Target, type-4 uracil-DNA glycosylase from bacteria: MADWTSLENECLPCRKCSLGDTRTHVVFGTGSRTAEVMFIGEGPGENEDLQGEPFVGRAGKLLDDMLSIIGLDRKKNIYIANIVKCRPPGNRDPLNIEQDACVGYLQAQIALLKPKIIVFLGRISATRLIGGDFKITRDHGKWFERDGIQMTAIYHPAALLRDPRRRPETFVDLKAIQSKIRELCSHTYTD
Starting binder, a 64-residue miniprotein: SRYNVPQMTLEQAIKVAEEIEKEPEEFSREEIRQFYVKIRAYYSILGTPELERLAEKLKYILGR

The predicted pose of the binder on its target:
């Protein structure tokens, strides 16, 4: 069984795809390694690449507000990771071949964390891991079960910055996530 | 403080923020800061004028 230290040591110098040639830092993930709730985004932006931390730019600041209204804190009771660990040039969407090369690290993180709940941030991560005919505009806030894990998706914070009309429905989704945490999780809210 | 700020509903957070606005001396600075952060987070999501006003008022009180 892999451990967190070995996984991180393998990931940080990774050059399995061309994104390794243009990144500044691998963005492995952050948060509690005992968290029951995992948030999964798409990939690093410019600030994330420079700092080596996920969700530290404008979208990350909005994510922190979204987390705080339901009693979550990136350092305390969740884990945050992305499908790809290296920044695509120009902040473009990651290509399928880049995702294919990188997703094994995320799968190992999920296996180590064993979360009760995964919340996908946006279309790309949700489509990849929920599968099927998932569409973010139709299926955000719906719940799916995969491998004993309860999964849902919300709009990516960057999309909420671009289109504020999606924020009220995202608030509803966040409240549903809070309820699901109270139902399934044993220590997320006991601090 | 006796508040479970992380778990508070919007309505609960607004009510206490209004109480802080009226009688700030009855609250510790840490309590006021916690409610400021909570109200600001709700404002980030909901964007209402009431939340904006409360966030600005709490920020002003903390800056005194």

The site on the target is a shallow, mixed surface. Greasy residues such as M66, I69 and F171 sit among charged ones such as D65, R167 and R182, with G71 and Y189 on nearby loops. The binder meets it with its second helix and with a loop near its start, around P6 and Q7. Structures and outcomes alike are computed: each verdict comes from a structure prediction model's view of the interface, and no experiment has confirmed any of them. In each round, mutations are made to the parent sequence, the best design so far; a variant replaces it only by ranking higher.

Problem: Explain whether the S44E, I45L, L46E variant gains or loses affinity for the target compared with the parent sequence.
Solution: It is predicted to lose affinity, by a wide margin. In the parent sequence, helix residue S44 hydrogen-bonds to target D65 and, through its backbone, to R167. I45 covers M66 and F171, and L46 also touches F171. The variant has no pose the model trusts, so its new contacts are unknown. E44 would bring a negative charge near negative D65, a likely clash, but the three mutations cannot be separated.

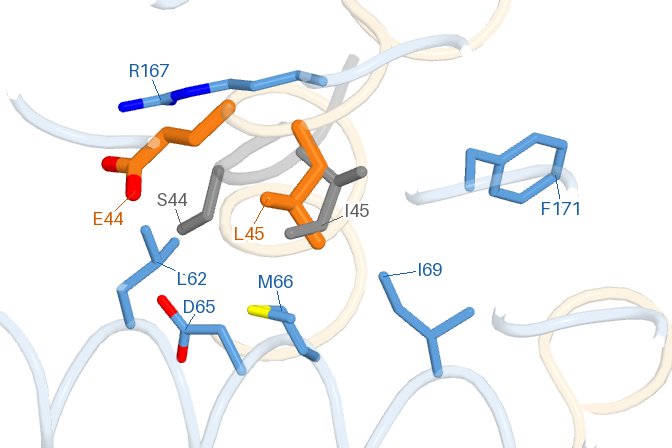
Close-up of I45L and S44E near target residues L62, D65, M66, I69, R167 and F171, with the old side chains gray, the new ones orange and the target's residues blue. Here and below, any dashes link polar atoms that lie close in one sampled model; a bond that most other predictions lack is treated as absent in the text.

Problem: Does the double mutation Q7L, Y42Q render the binder less effective at binding the target?
Solution: Yes, it is predicted to be far less effective. Loop residue Q7 hydrogen-bonds to target R182 and rests against Y189, while helix residue Y42 lies over I69 and F171. The model finds no reliable placement for either replacement. Glutamine swaps an aromatic ring for a polar amide beside greasy I69 and F171, which probably suits them less.

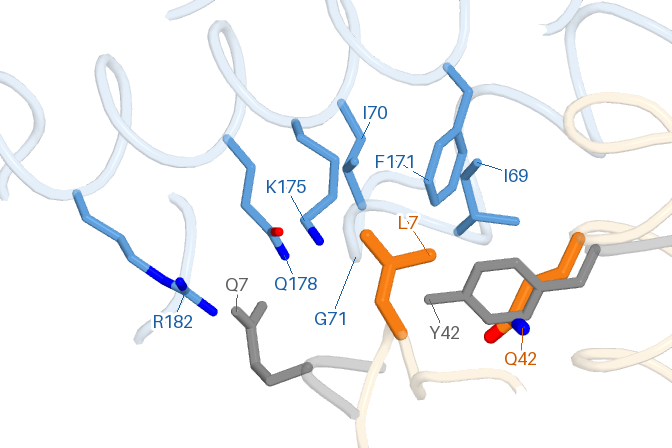
Close-up of Q7L and Y42Q, laid onto the earlier design's pose, with target residues I69, I70, G71, F171, K175, Q178 and R182.

Problem: We are trying to decide which designs to keep, so may I ask whether the P6N, L46I variant should bind the target worse than the parent sequence?
Solution: Yes, plainly worse, according to the prediction. Loop residue P6 pairs with target G71 backbone to backbone, and L46, on the helix, touches F171. Neither contact can be traced in the variant, whose pose is uncertain. Isoleucine is as greasy as leucine, so polarity at 46 is no explanation, and the contacts do not settle which mutation hurts.

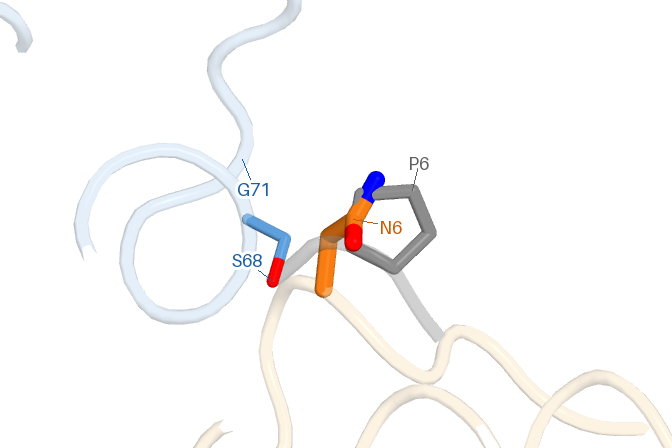
Close-up of P6N with target residues S68 and G71.

Problem: After Q7F, A41N and Y42F, does the binder bind the target more or less avidly?
Solution: Far less avidly, the model predicts. Q7 gives up its hydrogen bond to target R182, A41 sits on the helix against D65, and Y42 covers I69 and F171. What replaces these contacts is unclear, because the predicted pose is not dependable. Asparagine is bulkier than alanine and may crowd the space beside D65, though the round does not isolate it.

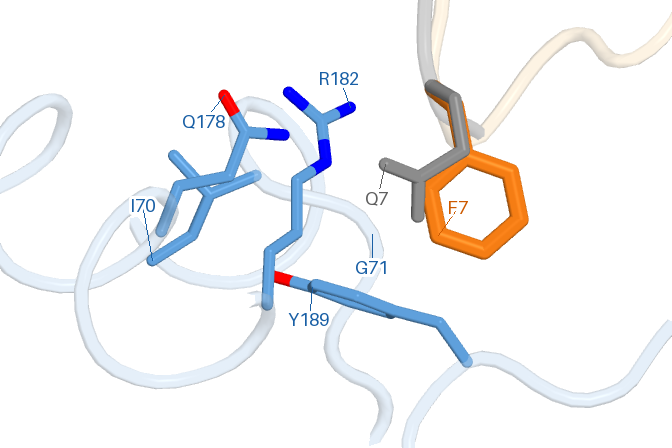
Close-up of Q7F with target residues I70, G71, Q178, R182 and Y189.

Problem: Suppose someone swapped in K38F, A41R and Y42H. Would that be an upgrade for binding?
Solution: No, a large downgrade by prediction. The side chain of K38, on the helix, hydrogen-bonds to the backbone of target S68 and I69; its neighbors A41 and Y42 meet D65 and the I69–F171 patch. The variant's own contacts cannot be read with confidence. Phenylalanine's side chain cannot make lysine's hydrogen bonds, which may be part of the loss.

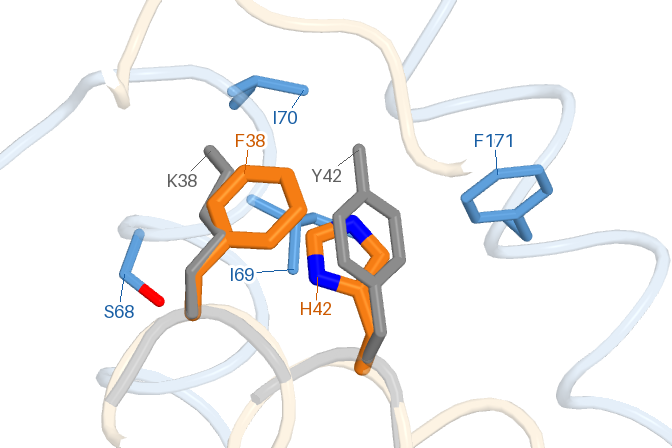
Close-up of Y42H and K38F, laid onto the earlier design's pose, with target residues S68, I69, I70 and F171.

Problem: Explain whether the P6Y, S44M variant gains or loses affinity for the target compared with the parent sequence.
Solution: It loses affinity, and heavily, in the prediction. P6 holds the backbone pairing with target G71, and S44 sits by D65 and R167, hydrogen-bonded to both. Again the model commits to no pose for the variant. Methionine is larger and apolar, so it seems a poor neighbor for charged D65, but P6Y may matter just as much.

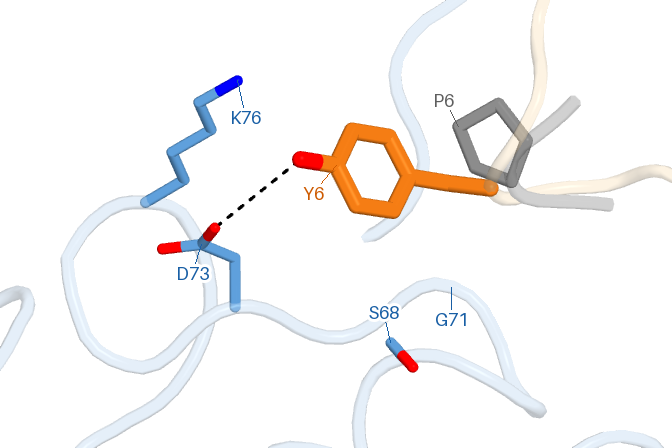
Close-up of P6Y with target residues S68, G71, D73 and K76.

Problem: Does the triple mutation V37I, A41G, I45L render the binder less effective at binding the target?
Solution: No, it is predicted to be far more effective, and all three mutations carry forward into a new parent sequence. On the helix, I45 met target M66 and F171; L45 reaches those two plus I69, R167 and T170. I37 just grazes S68, where V37 had no steady contact, and G41 lightly touches D65, S68 and I69. The unchanged R40 gains a salt bridge with D65, while S44 loses its hydrogen bond there. Less bulk at 41 may give R40 room, but the gain belongs to the trio.

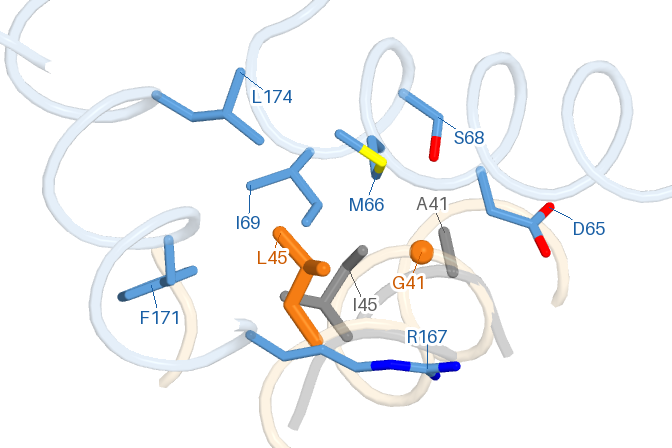
Close-up of I45L and A41G with target residues D65, M66, S68, I69, R167, F171 and L174.

Problem: We are trying to decide which designs to keep, so may I ask whether the Q7L, Y42F variant should bind the target worse than the parent sequence?
Solution: Yes, far worse, the prediction says. In the new parent sequence Q7 hydrogen-bonds to target Q178 and R182; L7 keeps only the contact with Y189. F42 still covers I69 and F171, as Y42 did, but lacks tyrosine's hydroxyl. The contacts alone do not show which change costs more.

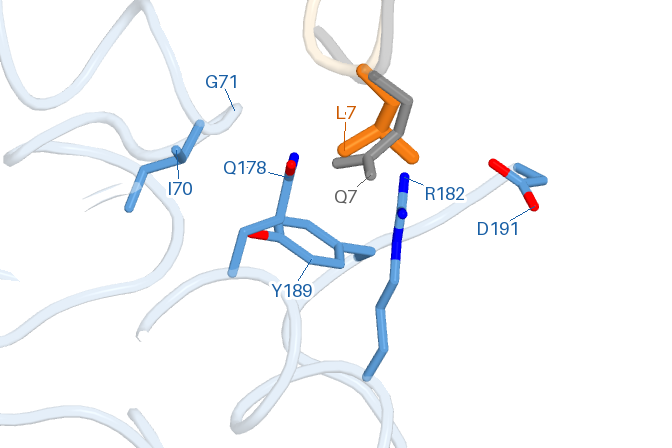
Close-up of Q7L with target residues I70, G71, Q178, R182, Y189 and D191.

Problem: After P6A, Q7G and Y42F, does the binder bind the target more or less avidly?
Solution: Much less avidly, it is predicted. A6 loses P6's backbone pairing with target G71, bonding through its backbone to Q178 instead and leaning on Y189. G7 only brushes R182, F42 keeps I69 and F171, and K38 loses its hydrogen bond to the S68 backbone. Glycine has no side chain to cover Y189, a plausible share of the damage.

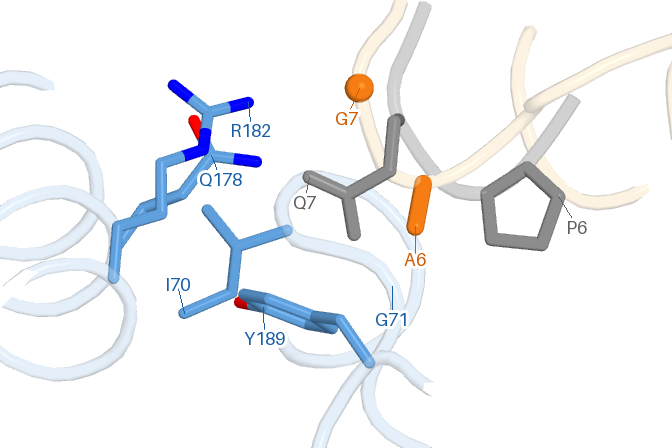
Close-up of P6A and Q7G with target residues I70, G71, Q178, R182 and Y189.

Problem: Suppose someone swapped in P6R, I37L and L46N. Would that be an upgrade for binding?
Solution: No, a steep downgrade as modelled. The parent sequence has P6 paired with target G71, I37 grazing S68 and L46 against F171. The variant's pose is too uncertain to show what becomes of them. Asparagine is polar where leucine met the greasy F171 ring, a likely mismatch, though not one this round tests alone.

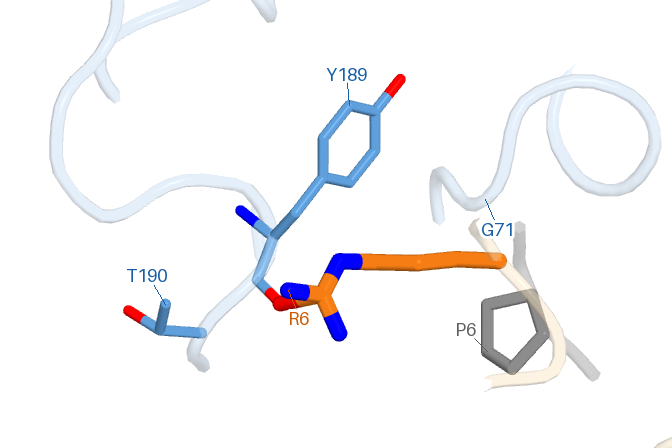
Close-up of P6R with target residues G71, Y189 and T190.

Problem: Explain whether the Q7L, E23N variant gains or loses affinity for the target compared with the parent sequence.
Solution: It is predicted to gain affinity, by a large margin, so both mutations join the parent sequence. L7 gives up Q7's hydrogen bonds to target Q178 and R182 but stays against Y189. Residue 23, in a loop, has no steady contact with the target before or after. Apolar leucine may suit the tyrosine ring, yet the contacts do not really explain so large a gain, and E23N may contribute.

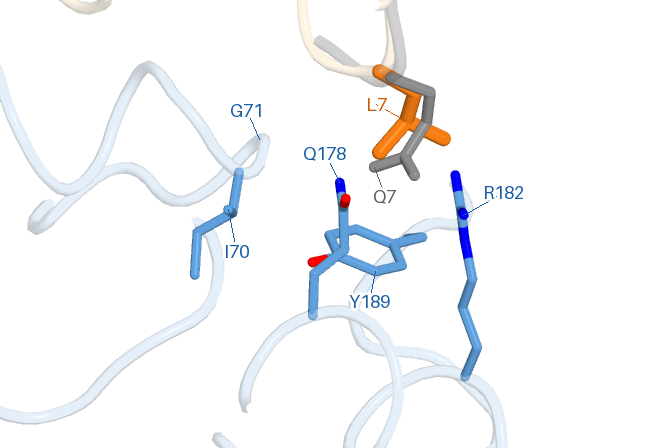
Close-up of Q7L with target residues I70, G71, Q178, R182 and Y189.

Problem: Does the double mutation Y42F, S44A render the binder less effective at binding the target?
Solution: Yes, far less effective in the prediction. F42 keeps Y42's contacts with target I69 and F171. A44 keeps the backbone hydrogen bond to R167 but no longer touches D65. Both mutations remove a hydroxyl, which may matter, but neither hydroxyl has a listed hydrogen bond to the target here, so the size of the drop is only partly explained.

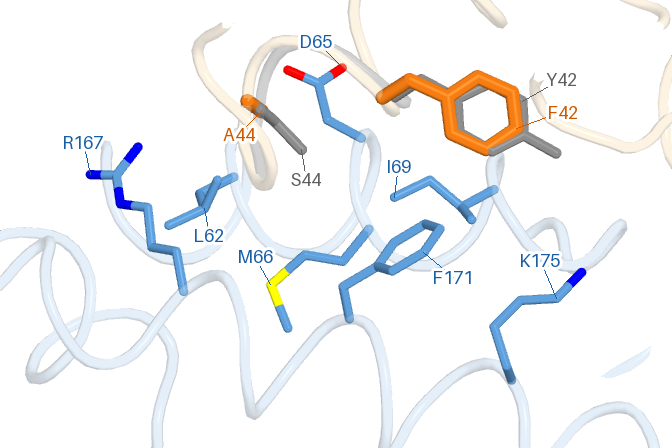
Close-up of S44A and Y42F with target residues L62, D65, M66, I69, R167, F171 and K175.

Problem: We are trying to decide which designs to keep, so may I ask whether the G41N, L45Y variant should bind the target worse than the parent sequence?
Solution: Yes, it should bind far worse, by prediction. G41 lightly touches target D65, S68 and I69, and L45 spreads over M66, I69, R167, T170 and F171. No trustworthy pose emerges for the variant. Both replacements are bulkier, so crowding on this face of the helix is a reasonable suspicion.

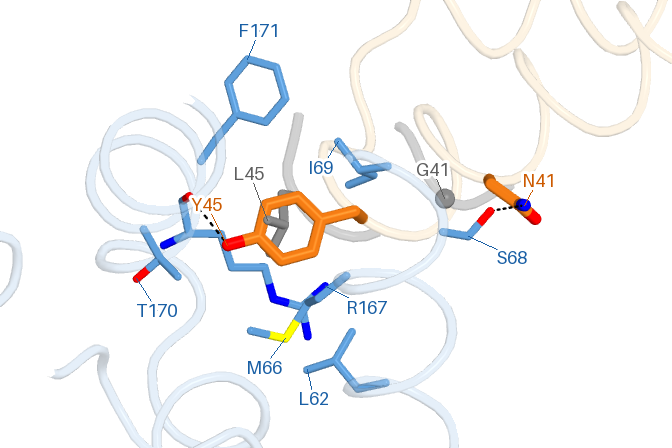
Close-up of L45Y and G41N with target residues L62, M66, S68, I69, R167, T170 and F171.

Problem: After P6A, R40H and L46F, does the binder bind the target more or less avidly?
Solution: Considerably less avidly, the model expects. P6 pairs with target G71, R40 forms a salt bridge with D65, and L46 touches F171; the variant's pose is too doubtful to show their fate. Histidine carries a full positive charge less reliably than arginine, which may weaken the attraction to D65, but the other two mutations could be responsible.

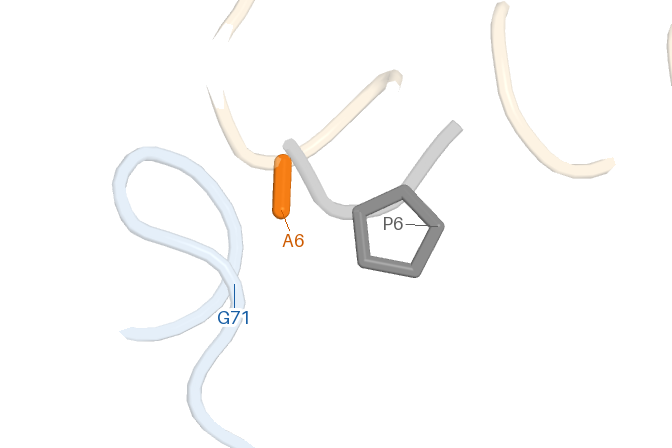
Close-up of P6A with target residue G71.

Problem: Suppose someone swapped in T9N and Y42A. Would that be an upgrade for binding?
Solution: No, a severe downgrade, the prediction suggests. A42 barely reaches target I69 and misses F171. Elsewhere, P6 loses its pairing with G71, K38 its hydrogen bond to the S68 backbone and R40 its contact with D65, while I37 gains a backbone hydrogen bond to S68. Loop residue 9 has no steady contact either way. Losing the large aromatic ring at 42 probably leaves the greasy patch poorly covered.

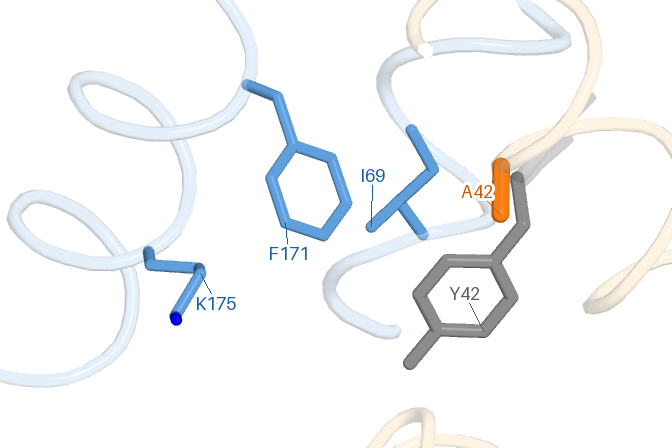
Close-up of Y42A with target residues I69, F171 and K175.

Problem: Explain whether the P6I, L7F, I37P variant gains or loses affinity for the target compared with the parent sequence.
Solution: It is predicted to lose a great deal of affinity. I6 trades the pairing with target G71 for a backbone hydrogen bond to Q178 and contact with Y189. F7 touches Q178, R182 and Y189, and P37 bonds through its backbone to S68. K38 now rests on I69 but loses its bond to the S68 backbone, and S44 regains one to D65. Proline tends to disturb helices, a possible cause among three.

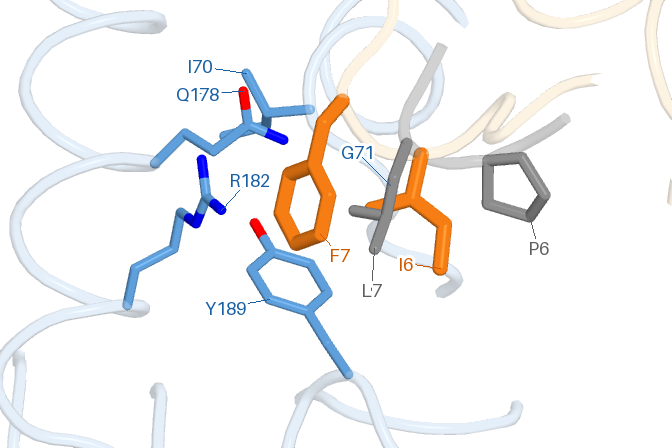
Close-up of P6I and L7F with target residues I70, G71, Q178, R182 and Y189.

Problem: Does the double mutation P6M, L7F render the binder less effective at binding the target?
Solution: Yes, much less effective, it is predicted. M6 leans on target Y189 but has lost P6's pairing with G71, and F7 adds R182 to L7's contact with Y189. Extra side-chain contact apparently does not repay the lost pairing, though the larger ring at 7 may also fit badly.

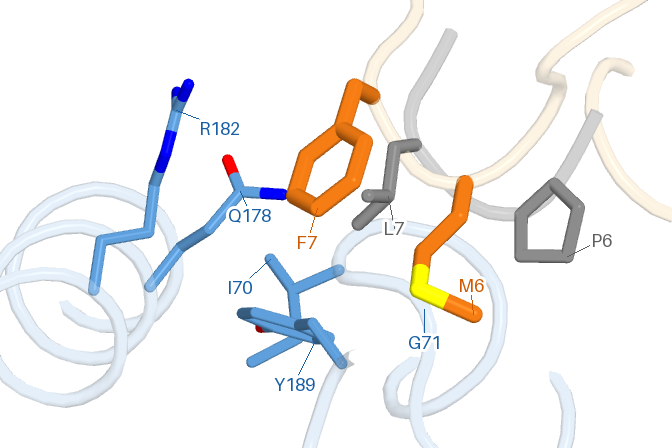
Close-up of P6M and L7F with target residues I70, G71, Q178, R182 and Y189.

The best design overall is the parent sequence left standing, with Q7L, E23N, V37I, A41G and I45L; it is predicted to be far better than the start: SRYNVPLMTLEQAIKVAEEIEKNPEEFSREEIRQFYIKIRGYYSLLGTPELERLAEKLKYILGR

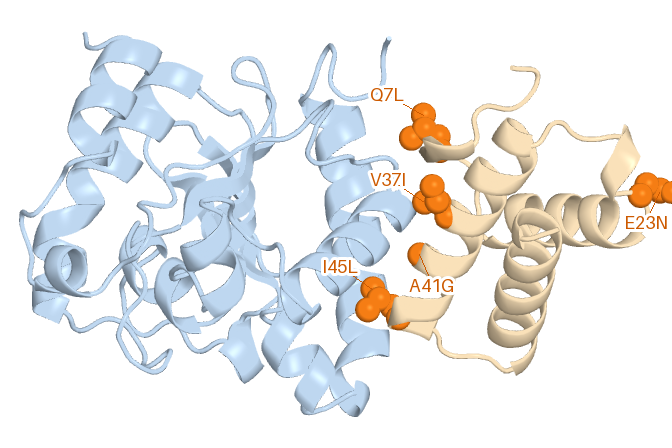
The whole final complex, with the target pale blue, the binder pale orange and the side chains that differ from the start shown as orange spheres.

What does this target want from a binder? The predictions favor a helix that sets a broad aromatic residue, Y42, over target I69 and F171. Every replacement there, even phenylalanine, comes with a loss, though never alone. Beside it they favor leucine at 45, spread from M66 to F171, and leucine at 46 against F171. Around D65 they favor a positive R40, a small S44 and very little bulk at 41. K38 earns its place by hydrogen-bonding to the backbone of S68 and I69. In the loop, P6 is best left to pair with G71, since every variant that changes it ranks lower, and a mid-sized apolar leucine at 7 appears to suit Y189. Best avoided are negative charge near D65, polar groups facing F171, and larger rings at 7 or 45. Most of these lessons come from mutations made together, so they are leads to test singly.